Client: The target is a DUF7296 domain-containing protein, possibly just one domain of it: MYFTFYQSNPGGFTIVNDSVCDVVIIETDTADQANKKAEEIGIYFDGCSTGNDCPCCGDRWDAQYSDDKGTEEPELYGVPVYEVKSGLFRSQAYIYHLDGTKEVVNFRDN

The starting antibody Fv is: VH: QVQLQQSGPELVKPGASVKISCKASGYDFTKYAISWVKQRPGEGPEWIGRINPKDGSSSSTGKFKDKATLTADKSSNTAYIHLSSLTSEDSAVYFCARIRSSGTLDYWGQGTTLTVSS VL: DIQMTQSPASLSASVGEAVTITCRLSENIEPEIAWYQQKQGKSPQLLVYRIVKLGEGVPSRFSGSGSGTQFSLKINSLQPEDFGTYYCQHSYDNLFTFGGGTKLEIK

Folding the sequences together gives this model.
């Protein structure tokens, strides 16, 4: 199942590097496994509590609820990730597949 | 388990002030901002503002900036709303709610009924 | 300011039916719509966030959808516990706005 992690922009910026970007999608069996894999990739939860994030905007990342079932296909806001069009704030997603591969999906032009 | 426990009902006279509390448990109080929401009988919720318990910063809508003062006490894990110069228009249920990133209110207090009566 | 119109204002349906509630915005601000259920005399409860994701413990008969300026909450196979009032909500520029509500009653 696929679990979508959305990056907020505390402090007015998002982190984009080889491991994370605005949208990170992780394929695992459960939400708890997705959260664990997310931390291994470099996603951090509780950023305001640990001092990694500014409290004015809240945490950069939220963990999935443990009962979240995920989706059968990678998606953004209910749209299959390969069909997503570039928007005001998001242009790409990273997908970490169960087989260990990482895929970069650039959103479609309008 | 995340809980937001609010103070009990208030019956006050016009012109008075009141302070409503919201005690958080089951999570790190400084991790999430707390919203305050007003709901009059038969009406939808109306957002008042938020308090960031880590640094004490707050903001509210223009409608409430002279009516409501939002504070937090980290040592007691409690957020407060202070309502001043009360009129019958202030009679409502007041909720606190935790703000998750994405602007979502994921846990709500039980509500505090305020009745302003002469 | 961003106007938010929720429809219908009230709706009657029977147990087992499906219903759809709609929320429209005056502008496309790429909003992350949330939906709440409020039972009489209770606080609102989160149902849906980020347009499509279910809140904790929310049954799969609830689903959210939408894009642009129109967003919907669908309830498949209504249960007796689903009757109450539903609100959409967005945040923009650090302000939170709720829809006017939809009262869902038993037919």
């Amino acid at each position: 199942m696929y679990f979508t992690f959305y990056q907020s922009n505390p402090g007015g910026f998002t982190i984009v590097n080889d491991s994370v970007c605005d949208v990170v999608i992780i394929e695992t069996d459960t939400a708890d496994q997705a959260n664990k894999k997310a931390e291994e990739i470099g996603i951090y939860f509780d950023g305001c509590s640990t001092g990694n994030d500014c409290p004015c905007c809240g945490d950069r990342w939220d963990a999935q609820y443990s009962d979240d079932k995920g989706t059968e296909e990678p998606e953004l806001y209910g749209v299959p990730v390969y069909e997503v069009k570039s928007g005001l704030f998001r242009s790409q997603a990273y997908i970490y597949h169960l087989d260990g591969t990482k895929e970069v999906v650039n959103f479609r032009d309008n | 388990q995340v809980q937001l426990q609010q103070s009990g009902p208030e019956l006050v006279k016009p012109g008075a002030s009141v302070k409503i509390s919201c005690k958080a448990s089951g999570y790190d109080f400084t991790k999430y901002a707390i919203s305050w929401v007003k709901q009059r009988p038969g009406e939808g919720p109306e957002w008042i503002g938020r308090i960031n318990p880590k640094d004490g910063s707050s903001s509210s809508t223009g409608k409430f900036k002279d009516k409501a003062t939002l504070t937090a006490d980290k040592s007691s894990n409690t957020a407060y709303i202070h309502l001043s110069s009360l009129t019958s228009e202030d009679s409502a249920v007041y909720f606190c709610a935790r703000i998750r990133s994405s602007g979502t209110l994921d846990y709500w207090g039980q509500g505090t009924t305020l009745t302003v009566s002469s | 300011d961003i106007q938010m119109t929720q429809s219908p204002a009230s709706l009657s349906a029977s147990v087992g039916e499906a219903v759809t509630i709609t929320c429209r915005l005056s502008e496309n601000i790429e909003p992350e719509i949330a939906w709440y259920q409020q039972k009489q005399g209770k606080s609102p409860q989160l149902l849906v966030y980020r347009i499509v994701k279910l809140g904790e413990g929310v049954p799969s008969r609830f689903s959210g959808s939408g894009s642009g300026t129109q967003f919907s909450l669908k309830i498949n196979s209504l249960q007796p516990e689903d009757f109450g009032t539903y609100y959409c909500q967005h945040s923009y520029d650090n302000l939170f706005t709720f829809g006017g509500g939809t009262k869902l009653e038993i037919k």

Consultant: Every structure and outcome here is computed by a prediction model rather than measured, so real binding may differ.

Client: Numbering each chain sequentially, what does a round with VH N52E, VH S102W and VL K53Q do?

Consultant: VH N52 hydrogen-bonds to the backbone of target P55, and VH S102 has no stable contact. VL K53 hydrogen-bonds to target Q64 and forms a salt bridge with D68. The variant ranks lower. The tryptophan reaches target S8 and C57, but both other positions lose their polar bonds. Those losses may outweigh the gain, though no swap can be singled out.

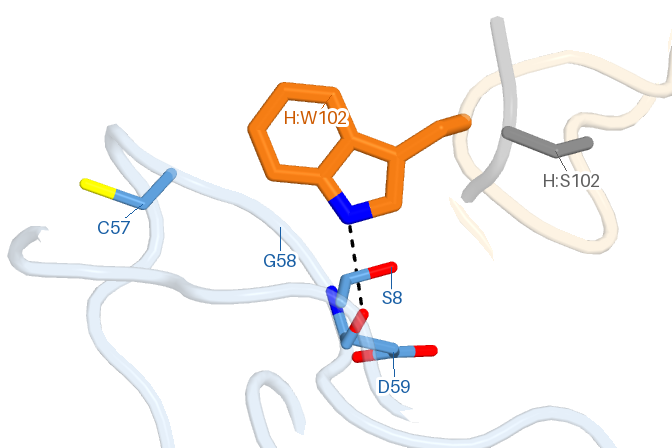
VH S102W near target S8, C57 and D59, with the old side chain gray, the new one orange and target residues blue. These views use one predicted model apiece and draw its polar contacts as dashes; only those that persist from model to model count as bonds in the text.

Client: What about VL N94F?

Consultant: This CDR-L3 asparagine has no lasting hold on the target. Predicted binding is essentially unchanged. The new ring rests against target C57, apparently adding too little to matter.

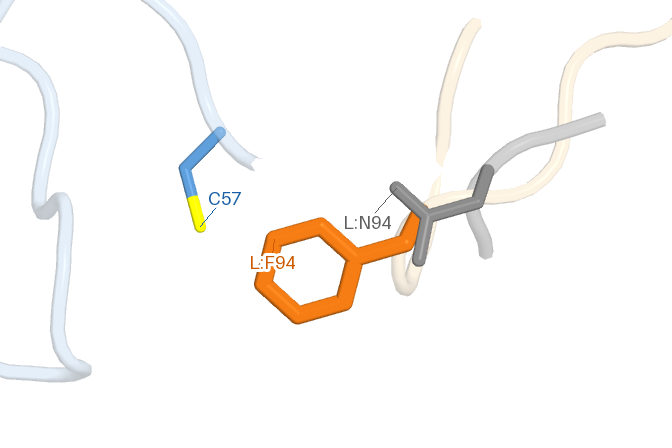
VL N94F beside target C57.

Client: And VL Y49L?

Consultant: This framework tyrosine lies against target Y65. The variant ranks about level with the parent sequence. Leucine only grazes Y65, but VL R50 gains a hydrogen bond to target S8, which may compensate.

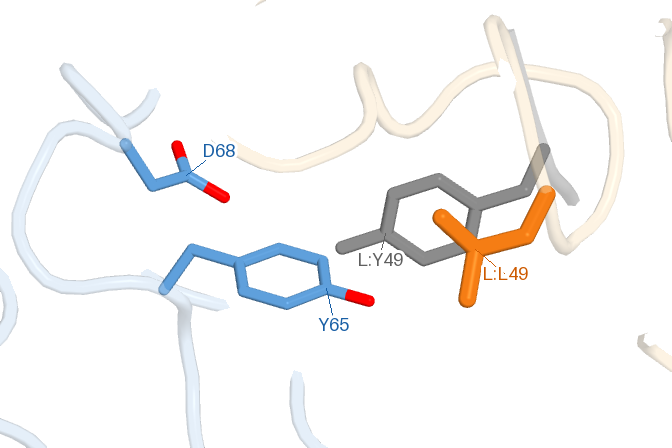
VL Y49L with target Y65 and D68.

Client: Suppose VH Y32R, VL Y49A and VL K53H go in together.

Consultant: VH Y32 skims target D59, VL Y49 leans on Y65, and VL K53 bonds to Q64 and D68. The ranking hardly moves. Arginine forms salt bridges with target D46 and D59, while alanine loses contact and histidine gives up the lysine's bonds. Gains on one acidic patch plausibly offset losses elsewhere.

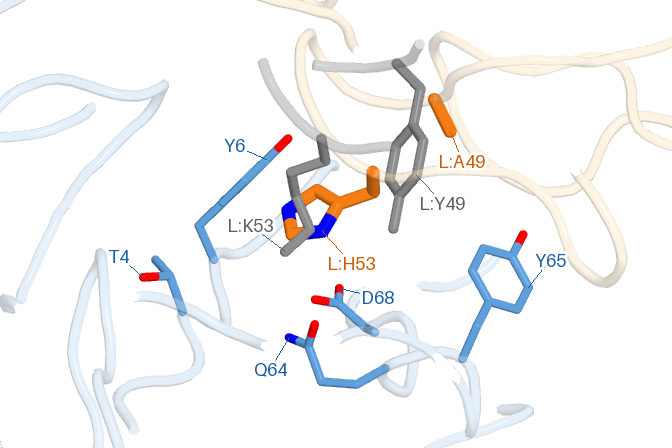
VL K53H and VL Y49A with target Y6, Q64, Y65 and D68.

Client: How does VH S101L fare?

Consultant: This CDR-H3 serine hydrogen-bonds to target D62. Predicted binding stays about the same. Leucine lies against target D59 and D62, and VH Y32 gains a hydrogen bond to D59, but VH R100 loses its salt bridge to D62. It looks like an even trade.

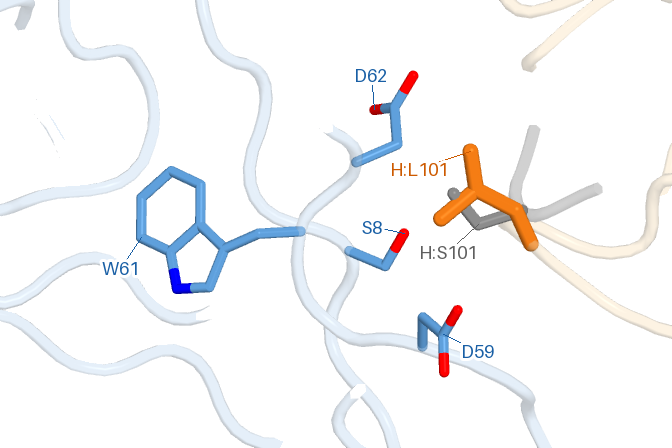
VH S101L among target S8, D59, W61 and D62.

Client: And its neighbor, with VH R100K?

Consultant: The arginine forms a salt bridge with target D62 and hydrogen-bonds to Y65 and the A63 backbone. The round ends roughly in a tie. Lysine keeps only the salt bridge, suggesting that arginine's extra bonds are dispensable.

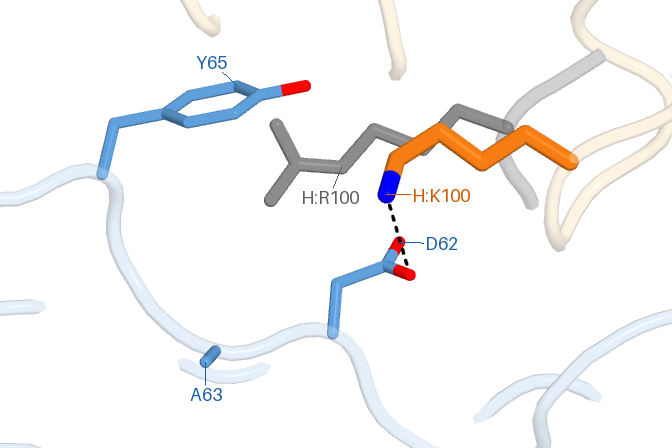
VH R100K with target D62, A63 and Y65.

Client: What happens with VH D28H?

Consultant: This CDR-H1 aspartate makes no consistent contact. Predicted binding is about unchanged. Histidine does not engage the target either, which probably explains the indifference.

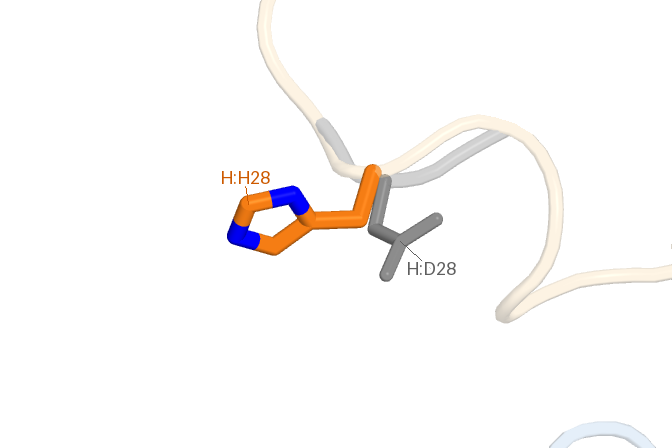
VH D28H, with the old binder laid onto the new pose and no target residue close enough to draw.

Client: What does VH S102A do?

Consultant: The serine, in CDR-H3, has no stable partner on the target. This variant ranks higher and becomes the parent sequence. Alanine has no partner either, but VH Y32 now hydrogen-bonds to target D59, and VH R50 to the C56 backbone. Dropping the hydroxyl may let the loops settle differently, although those bonds also appear in neutral rounds and cannot fully explain the gain.

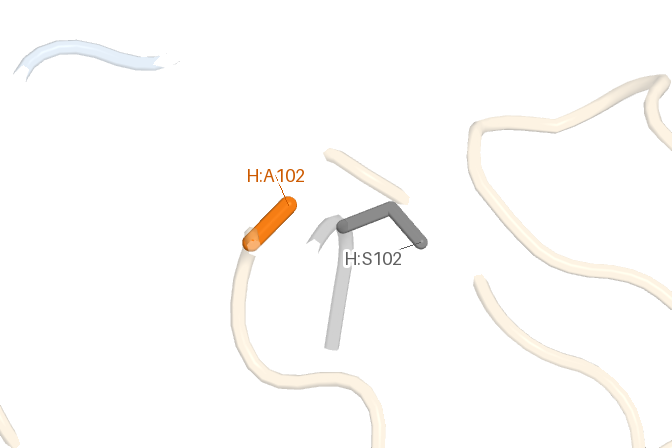
VH S102A, with no target residue near enough to show.

Client: On that parent sequence, what about VL K53R?

Consultant: The CDR-L2 lysine lies against target Y6 while bonding to Q64 and D68. Predicted binding is reduced. Arginine keeps the D68 salt bridge but loses Y6 and Q64, and the VL G57 backbone lets go of target D67. Charge alone seems insufficient, and the broader tip may fit poorly.

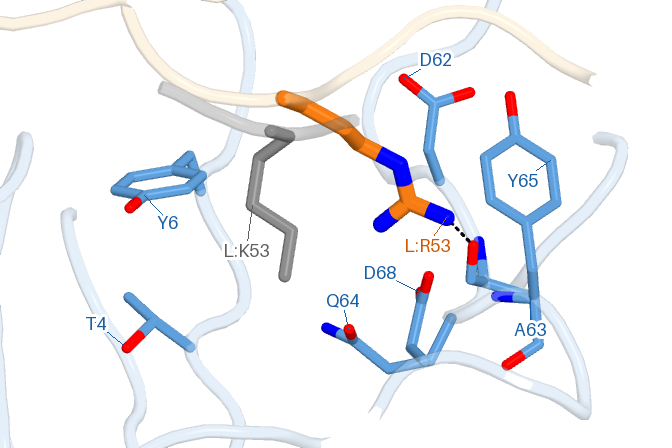
VL K53R with target Y6, Q64 and D68.

Client: And VL E56A?

Consultant: This CDR-L2 glutamate rests on target Y65. The variant ranks alongside the parent sequence. Alanine still touches Y65, so the contact probably does not need the carboxylate.

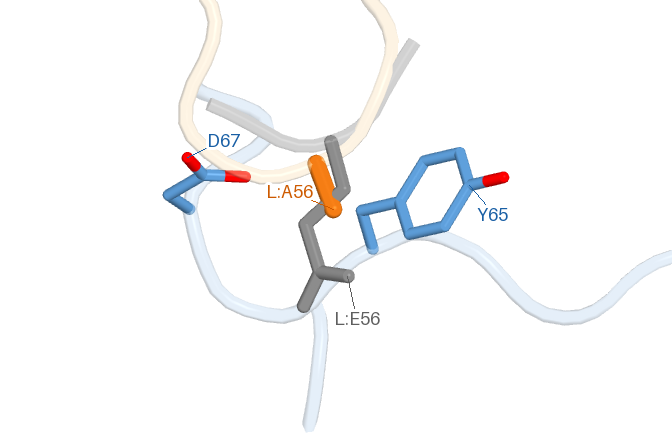
VL E56A near target Y65 and D67.

Client: How about VL L54N, in the same loop?

Consultant: The leucine only brushes target Y65. There is no real change in predicted binding. Asparagine is just as peripheral, which likely explains why polarity matters little here.

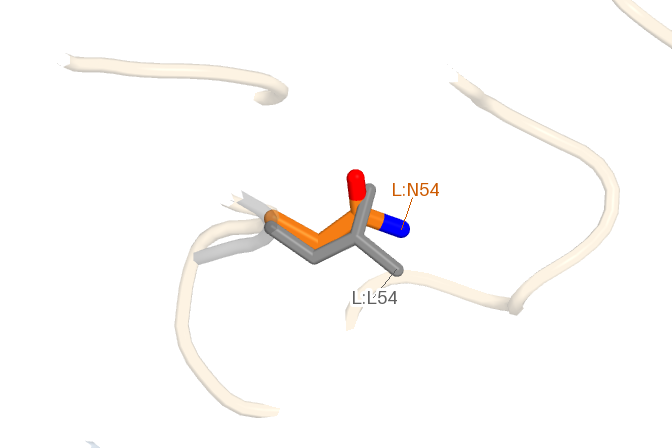
VL L54N, with no target residue within drawing range.

Client: What does VL Y49M give?

Consultant: In this parent sequence the tyrosine lies against target D62 and Y65. Methionine ranks lower. It loses Y65 and scarcely reaches D62, and the VL G57 bond to target D67 disappears. A flexible side chain may support this patch less well, but leucine's earlier tie shows that a ring is not always required.

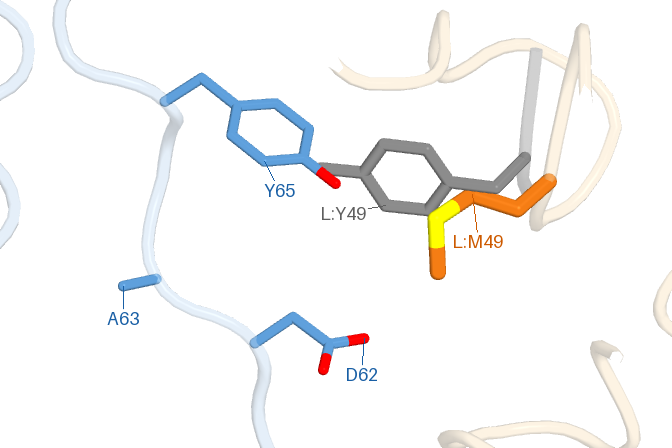
VL Y49M with target D62, A63 and Y65.

Client: And VL K53G?

Consultant: The lysine again contacts target Y6, Q64 and D68. Predicted binding is reduced. Glycine holds none of them and may also loosen the loop. Together with the arginine result, this suggests that lysine's reach and shape both count.

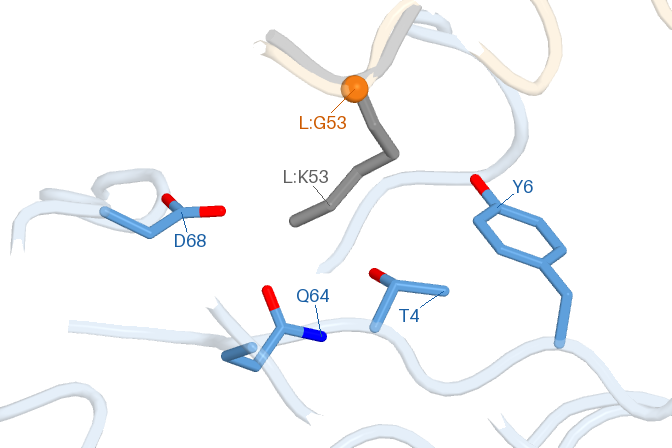
VL K53G with target T4, Y6, Q64 and D68.

Client: What about VL I29L?

Consultant: This CDR-L1 isoleucine has no regular target contact. Predicted binding is improved, and the swap joins the parent sequence. Leucine itself just grazes target F89, but VL P31 now settles against Y77 and L88, while VL E30 leaves G87 and L88. Moving the side chain's branch point probably reseats the loop.

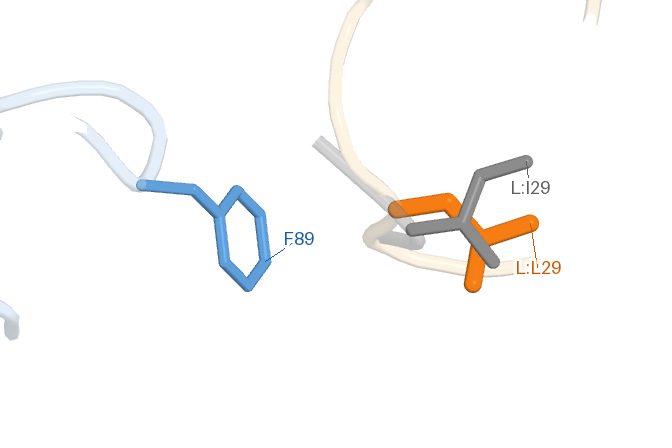
VL I29L near target F89.

Client: How do VH S101A, VL Y49L and VL K53L do as a set?

Consultant: VH S101 touches target D59 and hydrogen-bonds to D62. VL Y49 rests on Y65, and VL K53 contacts Y6, Q64 and D68. The set ranks far lower. Alanine keeps only D59, the leucine at VL 49 hardly reaches the target, and the one at VL 53 keeps only Y6. Removing polar partners from target D62, Q64 and D68 at once is a likely cause, though the individual shares are unknown.

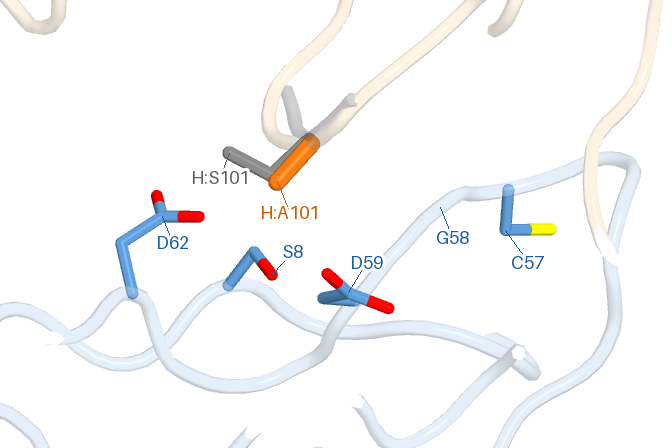
VH S101A with target S8, C57, D59 and D62.

Client: And VH N52D with VH T104I and VL I51L?

Consultant: VH N52 now only skims target C54, P55 and C56. VH T104 has no stable contact, and VL I51 lies against target Y77. The combination ranks higher, and all its swaps enter the parent sequence. Aspartate remains marginal, isoleucine brushes target D62, and leucine keeps Y77. Meanwhile VL E30 gains a hydrogen bond to target Y77 and a salt bridge with R90. That pairing may explain the gain, but no single swap can claim it.

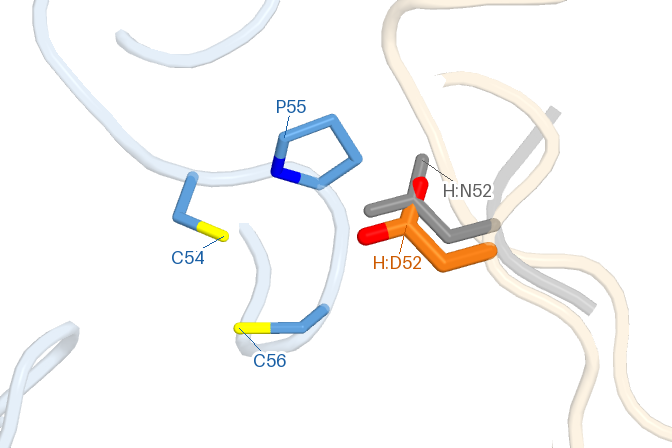
VH N52D near target C54, P55 and C56.

Client: What does VH T30G do?

Consultant: This CDR-H1 threonine makes glancing contact with target P55. Predicted binding stays much the same. Glycine grazes P55 too, so the side chain seems to contribute little, and the parent sequence stands.

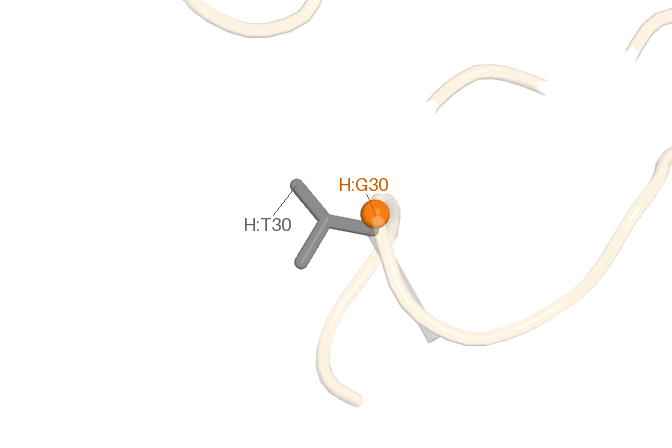
VH T30G, with no target residue close enough to appear.

Client: Which design is best overall?

Consultant: The one carrying VH N52D, S102A and T104I with VL I29L and I51L. It ranks far higher than the start, and its interface is predicted with confidence.

Its sequence is: VH: QVQLQQSGPELVKPGASVKISCKASGYDFTKYAISWVKQRPGEGPEWIGRIDPKDGSSSSTGKFKDKATLTADKSSNTAYIHLSSLTSEDSAVYFCARIRSAGILDYWGQGTTLTVSS VL: DIQMTQSPASLSASVGEAVTITCRLSENLEPEIAWYQQKQGKSPQLLVYRLVKLGEGVPSRFSGSGSGTQFSLKINSLQPEDFGTYYCQHSYDNLFTFGGGTKLEIK

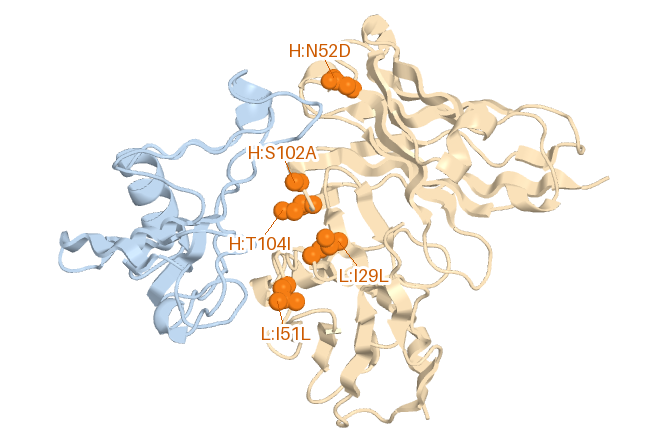
The whole final complex, with the target pale blue, the binder pale orange and side chains that differ from the start as orange spheres.

Client: So what does this target want from a binder?

Consultant: The predictions favor polar partners for its acidic loops. The clearest preference is lysine at VL 53, bonding to target Q64 and D68. A positive side chain at VH 100 pairs with target D62, helped by the hydroxyl of VH S101. VH Y32 hydrogen-bonds to target S49 and D59, while VH K31, R50 and K54 line the cysteine-rich stretch from target C48 to C56.

Around target Y77 and R90, the favored design offers acids at VL E30 and E32, with nonpolar VL P31, L51 and V52 against the tyrosine ring. Target Y65 is covered by VL Y49, where tyrosine is the safest choice. Modest swaps with little direct contact, namely alanine at VH 102 and leucine at VL 29, also improve predicted binding, probably through loop positioning.

The predictions argue against arginine or glycine at VL 53, methionine at VL 49, and stripping several polar contacts together. They offer little reward for the swaps tried at peripheral positions such as VH 28, VH 30 and VL 54.